The target was the protein component of ribonuclease P from Sulfobacillus, part of the enzyme that trims the 5′ leader from precursor tRNA. The site was an arginine-rich surface where helices flank a stretch of β-sheet.

Target sequence: MKHPVRLKKRAEFGAVIRRGRRFGDRLLVLFILPQSQAAVRIGFTAQRAVGGAVERNRVKRRLRAAVQEMAEHIGECGDLVVMGKPEVADAPWNEVLGALKRVLRRAGCWKERE

The starting design was a 66-residue minibinder: DEDEFFKLSFRDNPVIKRALEILGEGSDAEEVIRQLSRLLKKAKSPGEKAFILFLIDMVIDEIEDQ

Folding the sequences together gives this model.
């Protein structure tokens, strides 16, 4: 299994947000831009309402860890951006995982393992 | 806050297009922030301002991350 790759280039990140489909949840928003490359690329951002750079980076790290935990369930669906809302900072871990699963399922990116 | 992203028309908005050009062309994070800040002064709509501010925050977070 390949791990999802970090989406790090500014232009690619911007393209996903500009042109991607959006799937909202109470804790986060998923943007997905379908691409034909083999590997999933995932970037992380946070809403301005989260706070300053320190709080936004804390939220991003929390979301990155959640994606890492669910990595085997993330299908080959293109470029993803996960945007944290303020509520994600202190949400119970199971709720963070649940939110990710819900938006990934709605986006058609969730893989059931056999 | 979510409404600001949904209100944007990205397709034919020259301010949004220029903001993404600045973001994608820039190598130096501080210069990108300066150019985006200049563009912010030209933005007329709340949606344009919110998008430019979001991009500025993203570049700031990049600096803080490493």
């Amino acid at each position: 299994m390949k791990h999802p790759v970090r989406l790090k280039k500014r232009a690619e990140f911007g393209a996903v947000i500009r042109r991607g489909r959006r799937f909202g949840d109470r804790l986060l928003v998923l943007f997905i831009l379908p691409q034909s490359q083999a590997a999933v690329r995932i970037g992380f951002t946070a809403q301005r309402a989260v706070g300053g750079a320190v709080e936004r980076n804390r939220v991003k790290r929390r979301l990155r860890a959640a994606v890492q935990e669910m990595a085997e369930h993330i299908g080959e669906c293109g470029d993803l951006v996960v945007m944290g809302k303020p509520e994600v900072a202190d949400a119970p871990w199971n709720e963070v995982l649940g939110a990710l699963k819900r938006v990934l399922r709605r986006a058609g990116c969730w893989k059931e393992r056999e | 806050d979510e409404d600001e992203f949904f209100k944007l028309s990205f397709r034919d908005n020259p301010v949004i297009k220029r903001a993404l050009e600045i973001l994608g062309e820039g190598s130096d994070a501080e210069e990108v922030i300066r150019q985006l800040s200049r563009l912010l002064k030209k933005a007329k709509s709340p949606g344009e301002k919110a998008f430019i501010l979001f991009l500025i925050d993203m570049v700031i977070d990049e600096i803080e991350d490493q």

All structures and outcomes here were computed, and none was measured in an experiment.

At the start, the binder's N-terminal loop lay against the target's Arg18, Arg22, Met83 and Lys85, and helix 1 ran past the target's Arg10 and Gly14. Helix 3 set hydrophobic side chains on the target's Phe13, Ile17, Thr45 and Met83, and acidic ones against its Arg10 and Arg56. Each mutant was made from the best design so far, called the reference, and compared with it.

## Mutant 1

Binder Phe6 to Tyr, Met58 to Phe and Asp61 to Glu together came out far behind in the prediction. In the reference, loop residue Phe6 lay on target Arg22, while in helix 3 Met58 touched target Phe13 and Asp61 paired with target Arg56. The mutant had no reliable pose, so no single edit could be blamed.

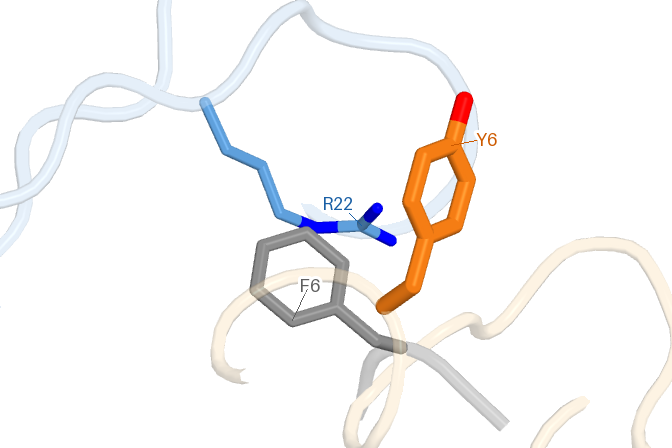
Phe6 to Tyr beside target Arg22, with the old side chain gray, the new one orange and target residues blue. Dashes in these pictures mark polar contacts in a single prediction; the text goes by what most predictions agree on, which may be fewer bonds.

## Mutant 2

With binder Phe6 to Arg, Phe10 to Trp and Glu62 to Thr, the design came out behind. The loop phenylalanines had rested on target Arg22 and Arg18, and Glu62 in helix 3 had formed a salt bridge with target Arg10. No dependable pose emerged, but adding a positive charge and removing a negative one probably suited this basic surface poorly.

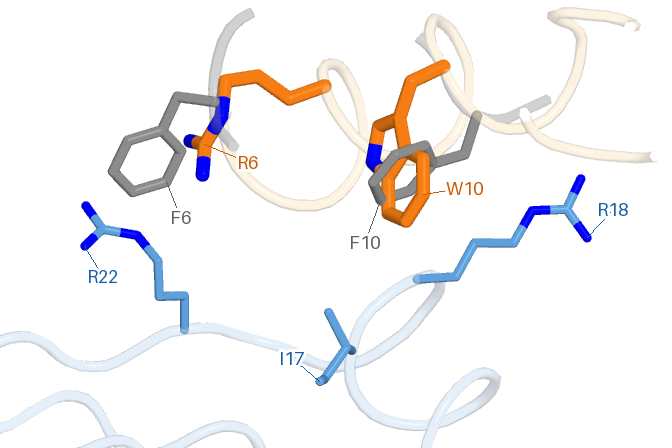
Phe6 to Arg and Phe10 to Trp, laid onto the reference pose, with target Ile17, Arg18 and Arg22.

## Mutant 3

Changing binder Phe10 to Tyr and Gly24 to Val put the design far behind in the prediction. Phe10 had held target Arg18 through packing and a backbone hydrogen bond, and Gly24 in helix 1 had only grazed target Ala11. The new placement was uncertain. Valine's β-branch may have suited the helix badly, though that edit was not isolated.

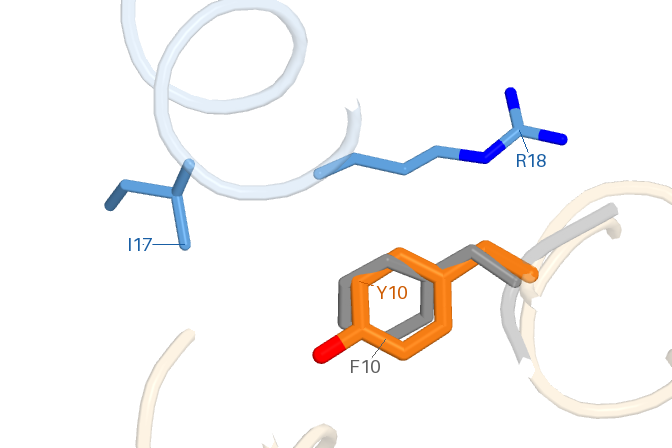
Phe10 to Tyr near target Ile17 and Arg18.

## Mutant 4

A lone edit, binder Phe5 to Glu, came out behind. The loop's Phe5 had packed against Met83 on a target strand, and the mutant could not be placed with confidence. Even on a positively charged target, this spot apparently preferred a nonpolar partner to a carboxylate.

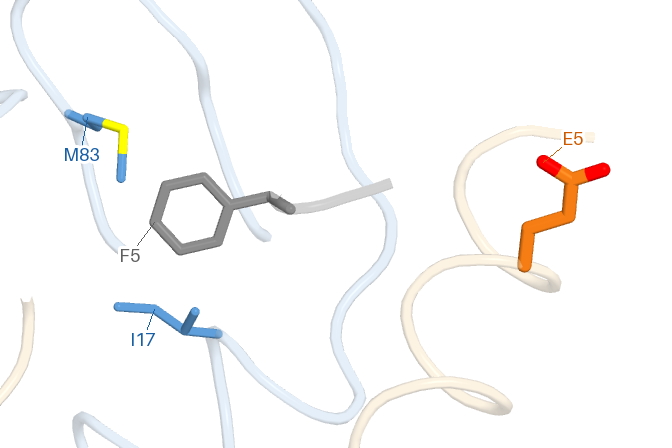
Phe5 to Glu, laid onto the reference pose, with target Ile17 and Met83.

## Mutant 5

Binder Asp1 to Gln, Leu23 to Tyr and Glu62 to Asp left the design far behind. The terminal Asp1 had hardly reached target Gln47, while Leu23 in helix 1 and Glu62 both engaged target Arg10. Disturbing that arginine's partners together may have been costly, but there was no trustworthy pose to check.

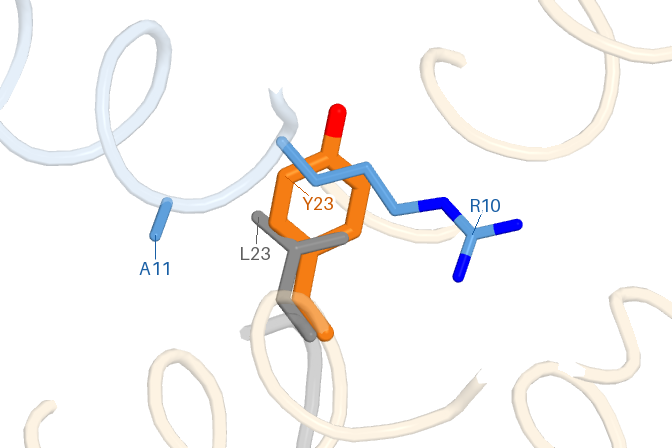
Leu23 to Tyr, laid onto the reference pose, with target Arg10 and Ala11.

## Mutant 6

The prediction put binder Glu2 to Asp, Phe10 to Glu and Leu53 to Gln behind the reference. The loop's Glu2 had paired with target Lys85, Phe10 had covered target Arg18, and Leu53 in helix 3 had leaned on target Arg48. Polar replacements may have packed less well along those arginines, although the pose was too uncertain to tell.

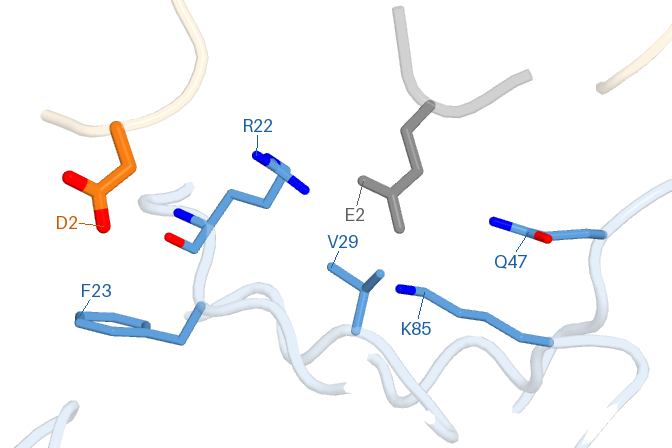
Glu2 to Asp, laid onto the reference pose, with target Arg22, Phe23, Val29, Gln47 and Lys85.

## Mutant 7

Binder Arg11 to Asp came out level with the reference. This loop position went from brushing target Arg18 to hydrogen bonding with it through the backbone, and binder Glu2 gained contacts with target Gln47 and Arg48. These additions brought no clear advantage, so the starting design remained the reference.

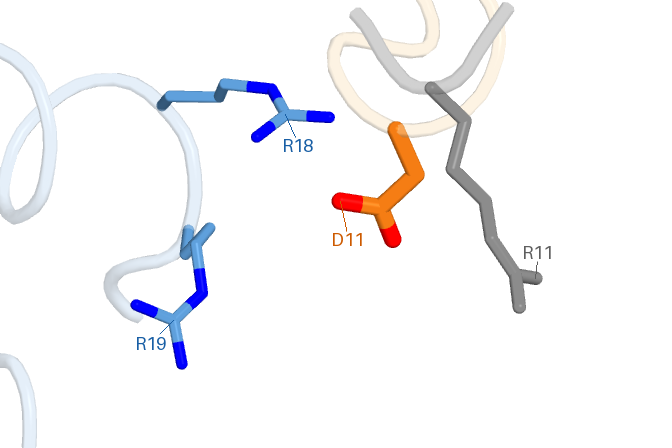
Arg11 to Asp near target Arg18 and Arg19.

## Mutant 8

Binder Leu23 to Phe with Ala50 to Glu came out ahead in the prediction and became the reference. Leu23 had packed on target Arg10. Phe23 kept that contact, added a backbone hydrogen bond to it and reached target Gly14, whose lack of a side chain leaves room for a ring. In helix 3, Glu50 formed a salt bridge with target Arg48, where alanine had made no steady contact. Either edit could have supplied the gain, which came even though binder Lys17 now sat near the like-charged target Arg18.

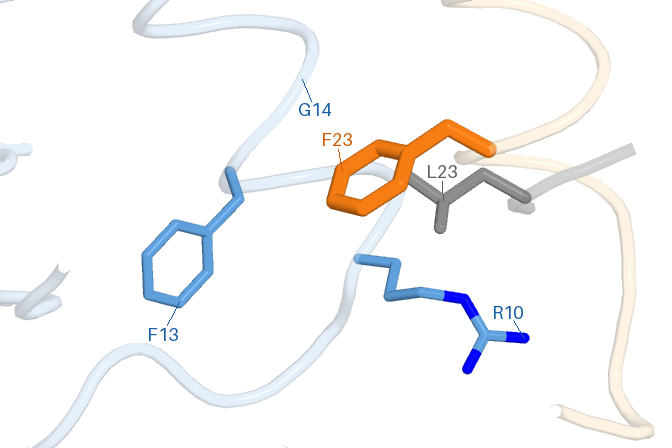
Leu23 to Phe with target Arg10, Phe13 and Gly14.

## Mutant 9

Lengthening binder Asp57 to Glu left the prediction about even, and the edit was not kept. Either acid, projecting from helix 3, formed salt bridges with target Arg48 and Arg56, and glutamate added some packing on Arg48. The flexible arginines presumably accommodated either length.

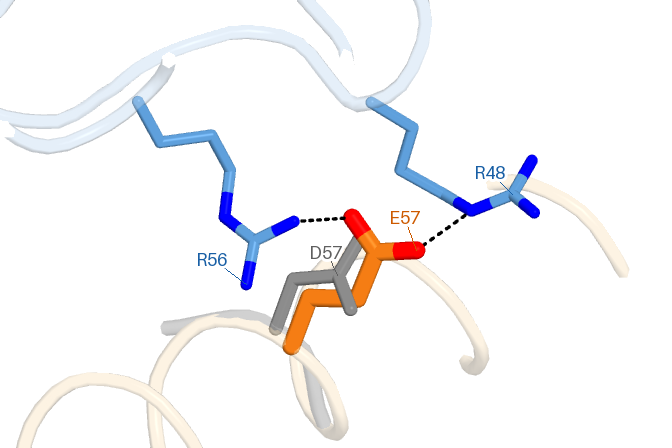
Asp57 to Glu with target Arg48 and Arg56.

## Mutant 10

Binder Lys17 to Glu, Phe23 to Ala and Met58 to Val fell far behind. Phe23 had covered target Arg10 and Gly14, and Met58 had touched target Phe13 and Thr45. No reliable pose remained. Shrinking these side chains likely cost more than any relief from reversing the helix 1 charge beside target Arg18.

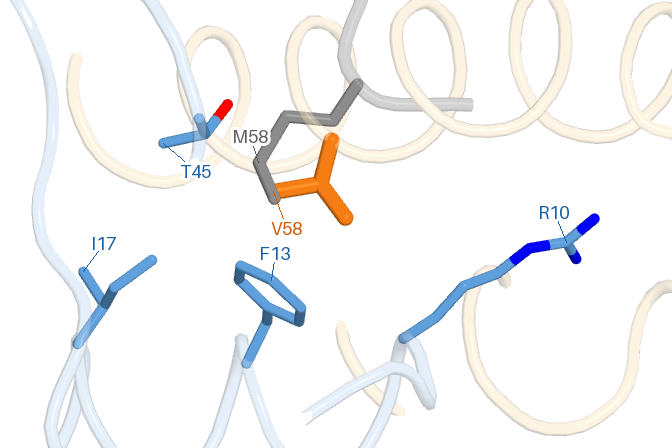
Met58 to Val with target Arg10, Phe13, Ile17 and Thr45.

## Mutant 11

Pairing binder Asp57 to Glu with Glu64 to Trp gave a tie, and neither was carried forward. Glu57 again bridged target Arg48 and Arg56. Near the end of helix 3, Trp64 spread over target Ala53, Val54 and Asn57, where glutamate had only skimmed Ala53. Extra packing at this edge seemed to count for little.

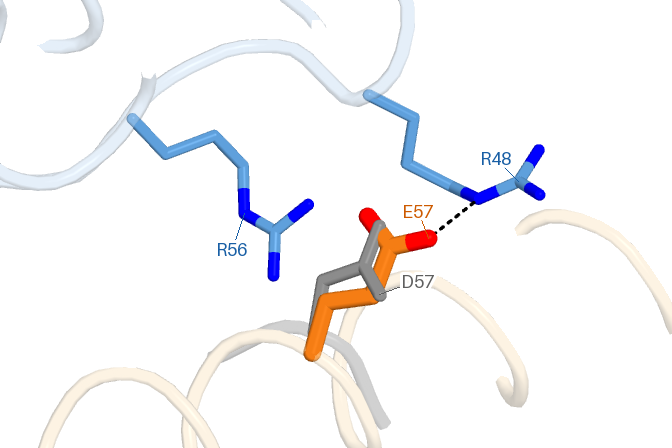
Asp57 to Glu alongside target Arg48 and Arg56.

## Mutant 12

With binder Phe6 to Val, Leu20 to Arg and Glu50 to Arg, the design came out far behind. Phe6 had nestled against target Arg22, Phe31 and Met83, Leu20 in helix 1 had packed on target Arg18, and Glu50 had paired with target Arg48. The mutant lacked a credible pose, plausibly because it lost a ring and set arginines opposite arginines.

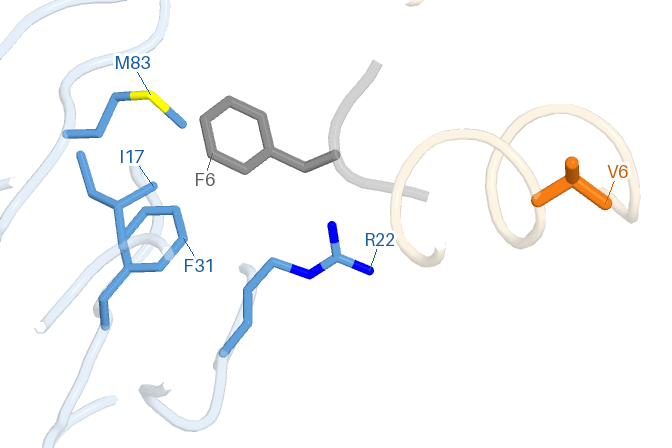
Phe6 to Val, laid onto the reference pose, with target Ile17, Arg22, Phe31 and Met83.

## Mutant 13

Binder Gly24 to Met came out ahead and was adopted as the reference. Glycine had scarcely met target Arg10 and Ala11, whereas methionine lay across target Ala11, Gly14 and Ala15. These small residues form a shallow patch that a long, flexible side chain could cover. Methionine also favors helices more than glycine or mutant 3's valine, which may have helped.

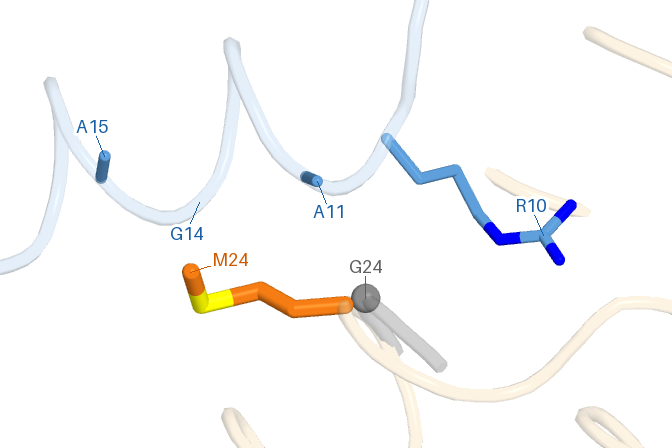
Gly24 to Met with target Arg10, Ala11, Gly14 and Ala15.

## Mutant 14

The prediction placed binder Phe54 to Trp ahead, making it the next reference. Phe54 in helix 3 had packed on target Ile17, Thr45, Arg48 and Met83. Tryptophan exchanged the Arg48 contact for target Phe31 and hydrogen bonded to target Thr45 and the backbone of Ala46. Its larger ring and polar NH probably suited this mostly nonpolar hollow with a polar rim. Elsewhere, binder Glu62 gained packing on target Arg10, while Phe10 and Met58 lost theirs on target Arg18 and Phe13, respectively.

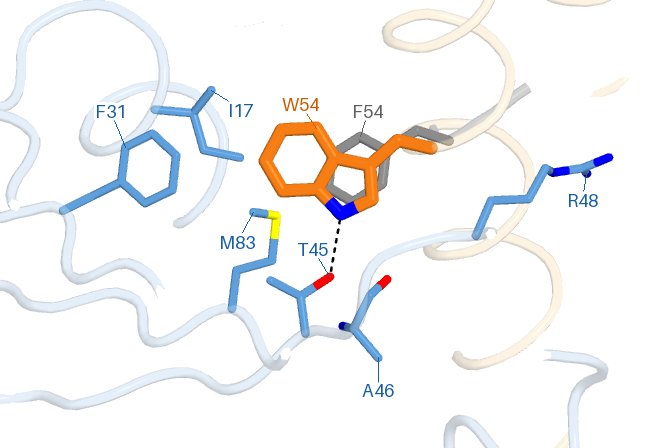
Phe54 to Trp with target Ile17, Phe31, Thr45, Ala46, Arg48 and Met83.

## Mutant 15

Together, binder Asp1 to Ser, Lys17 to Ser and Glu21 to Asp came out ahead and were all carried forward. None of the old residues had a steady target contact, and neither did Ser1. In helix 1, Ser17 now hydrogen bonded to target Arg18 and Asp21 formed a salt bridge with it. Surrounding that arginine with oxygen atoms was a likely reason for the gain, although the edits were not separated.

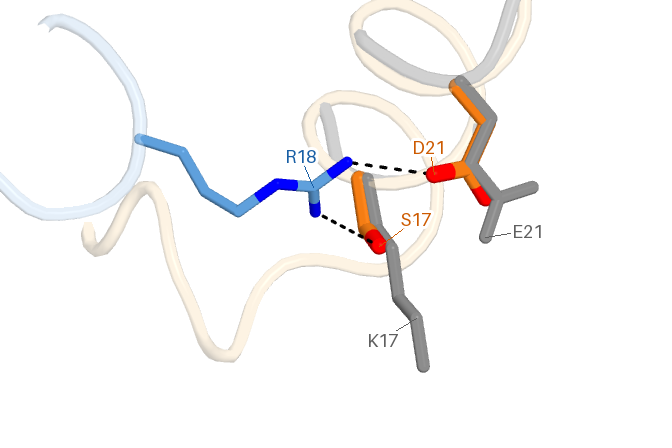
Lys17 to Ser and Glu21 to Asp with target Arg18.

## Mutant 16

Binder Lys7 to Leu and Leu8 to Arg finished level with the reference and were dropped. Leu7 reached target Val29, where lysine had no lasting contact. Arg8 kept leucine's backbone hydrogen bond to target Arg22, which needs no particular side chain. Binder Phe6 shifted its packing from target Arg22 and Gly24 to Met83, so the loop seemed mainly to trade contacts.

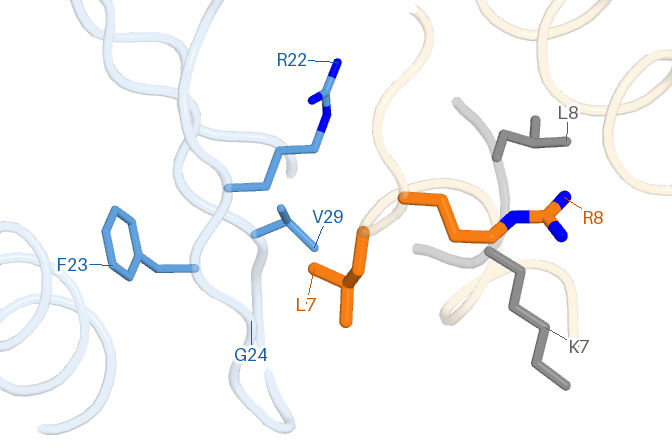
Lys7 to Leu and Leu8 to Arg, with the old binder laid onto the new pose, near target Arg22, Phe23, Gly24 and Val29.

## Mutant 17

Binder Arg11 to Asp, now on the newer reference, came out even again and was not kept. Arginine had sat near the like-charged target Arg19, and aspartate only grazed target Arg18. Charge at this peripheral loop position apparently mattered little.

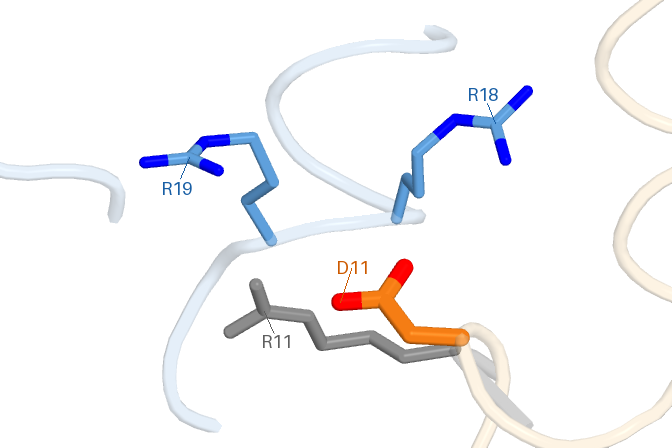
Arg11 to Asp beside target Arg18 and Arg19.

## Mutant 18

Binder Phe6 to Tyr, Lys7 to Leu and Phe10 to Pro came out ahead in the prediction and became the reference. Phe6 had packed on target Arg22, Gly24 and Val29. Tyr6 lay on target Val29, Met83 and Lys85, hydrogen bonded to Lys85, and bonded to target Arg22 through its backbone. Leu7 packed on that arginine, which Lys7 had not done. Pro10 rested on target Arg18, replacing Phe10's contacts with target Ile17 and Arg22, and may have stiffened the loop.

Tyr6 had also appeared in mutant 1, which fell far behind, and Leu7 in mutant 16, which tied. Their value may therefore have depended on context, and no one edit could take the credit.

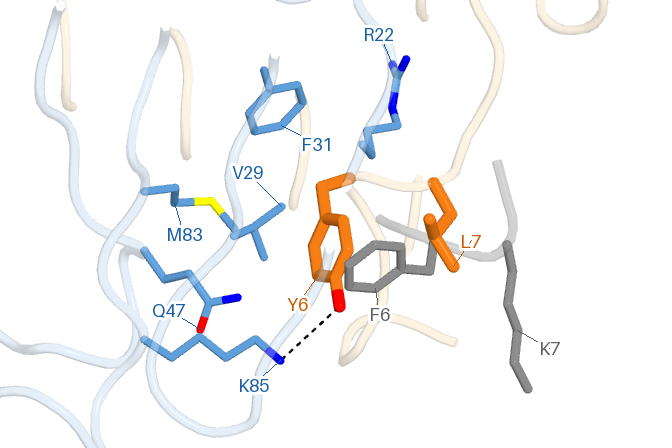
Phe6 to Tyr and Lys7 to Leu, with the old binder laid onto the new pose, near target Arg22, Val29, Phe31, Gln47, Met83 and Lys85.

## The resulting design

Mutant 18 was the best overall, far ahead of the start and with a confidently predicted interface. It combined the edits of mutants 8, 13, 14, 15 and 18, although binder Glu50's salt bridge was no longer among its steady contacts.

Final sequence: SEDEFYLLSPRDNPVISRALDIFMEGSDAEEVIRQLSRLLKKAKSPGEKEFILWLIDMVIDEIEDQ

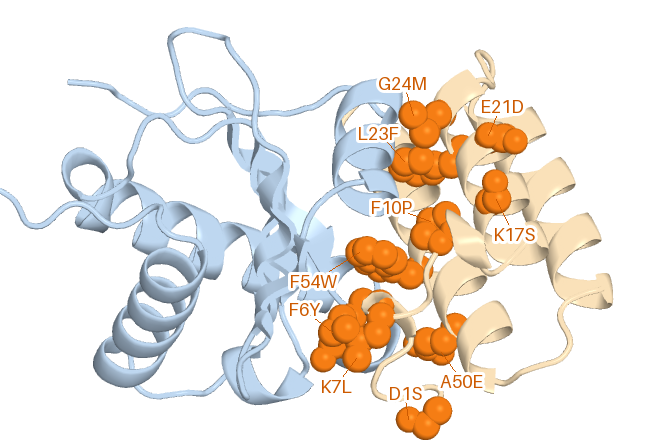
The final complex, with the target pale blue, the binder pale orange and side chains that differ from the start as orange spheres.

## What this target wants

The predictions favored nonpolar packing surrounded by partners for the target's arginines. The clearest single gains were binder Trp54, a large ring able to hydrogen bond amid target Ile17, Phe31, Thr45 and Met83, and binder Met24, a flexible cover for target Ala11, Gly14 and Ala15. Binder Phe5 needed to stay nonpolar against target Met83, as far as one substitution could show.

With support only from grouped edits, the predictions also favored binder Phe23 over target Gly14, Ser17 and Asp21 around target Arg18, and a loop carrying Tyr6, Leu7 and Pro10. Binder acids at 57, 61 and 62 met target Arg48, Arg56, Lys60 and Arg10, with either Asp or Glu serving at 57.

The changes to avoid, by these predictions, were a carboxylate at binder position 5 and, less certainly, smaller side chains at 23 and 58 or arginines at 6, 20 and 50. Reversing the charge at 11 or adding bulk at 64 brought no predicted benefit.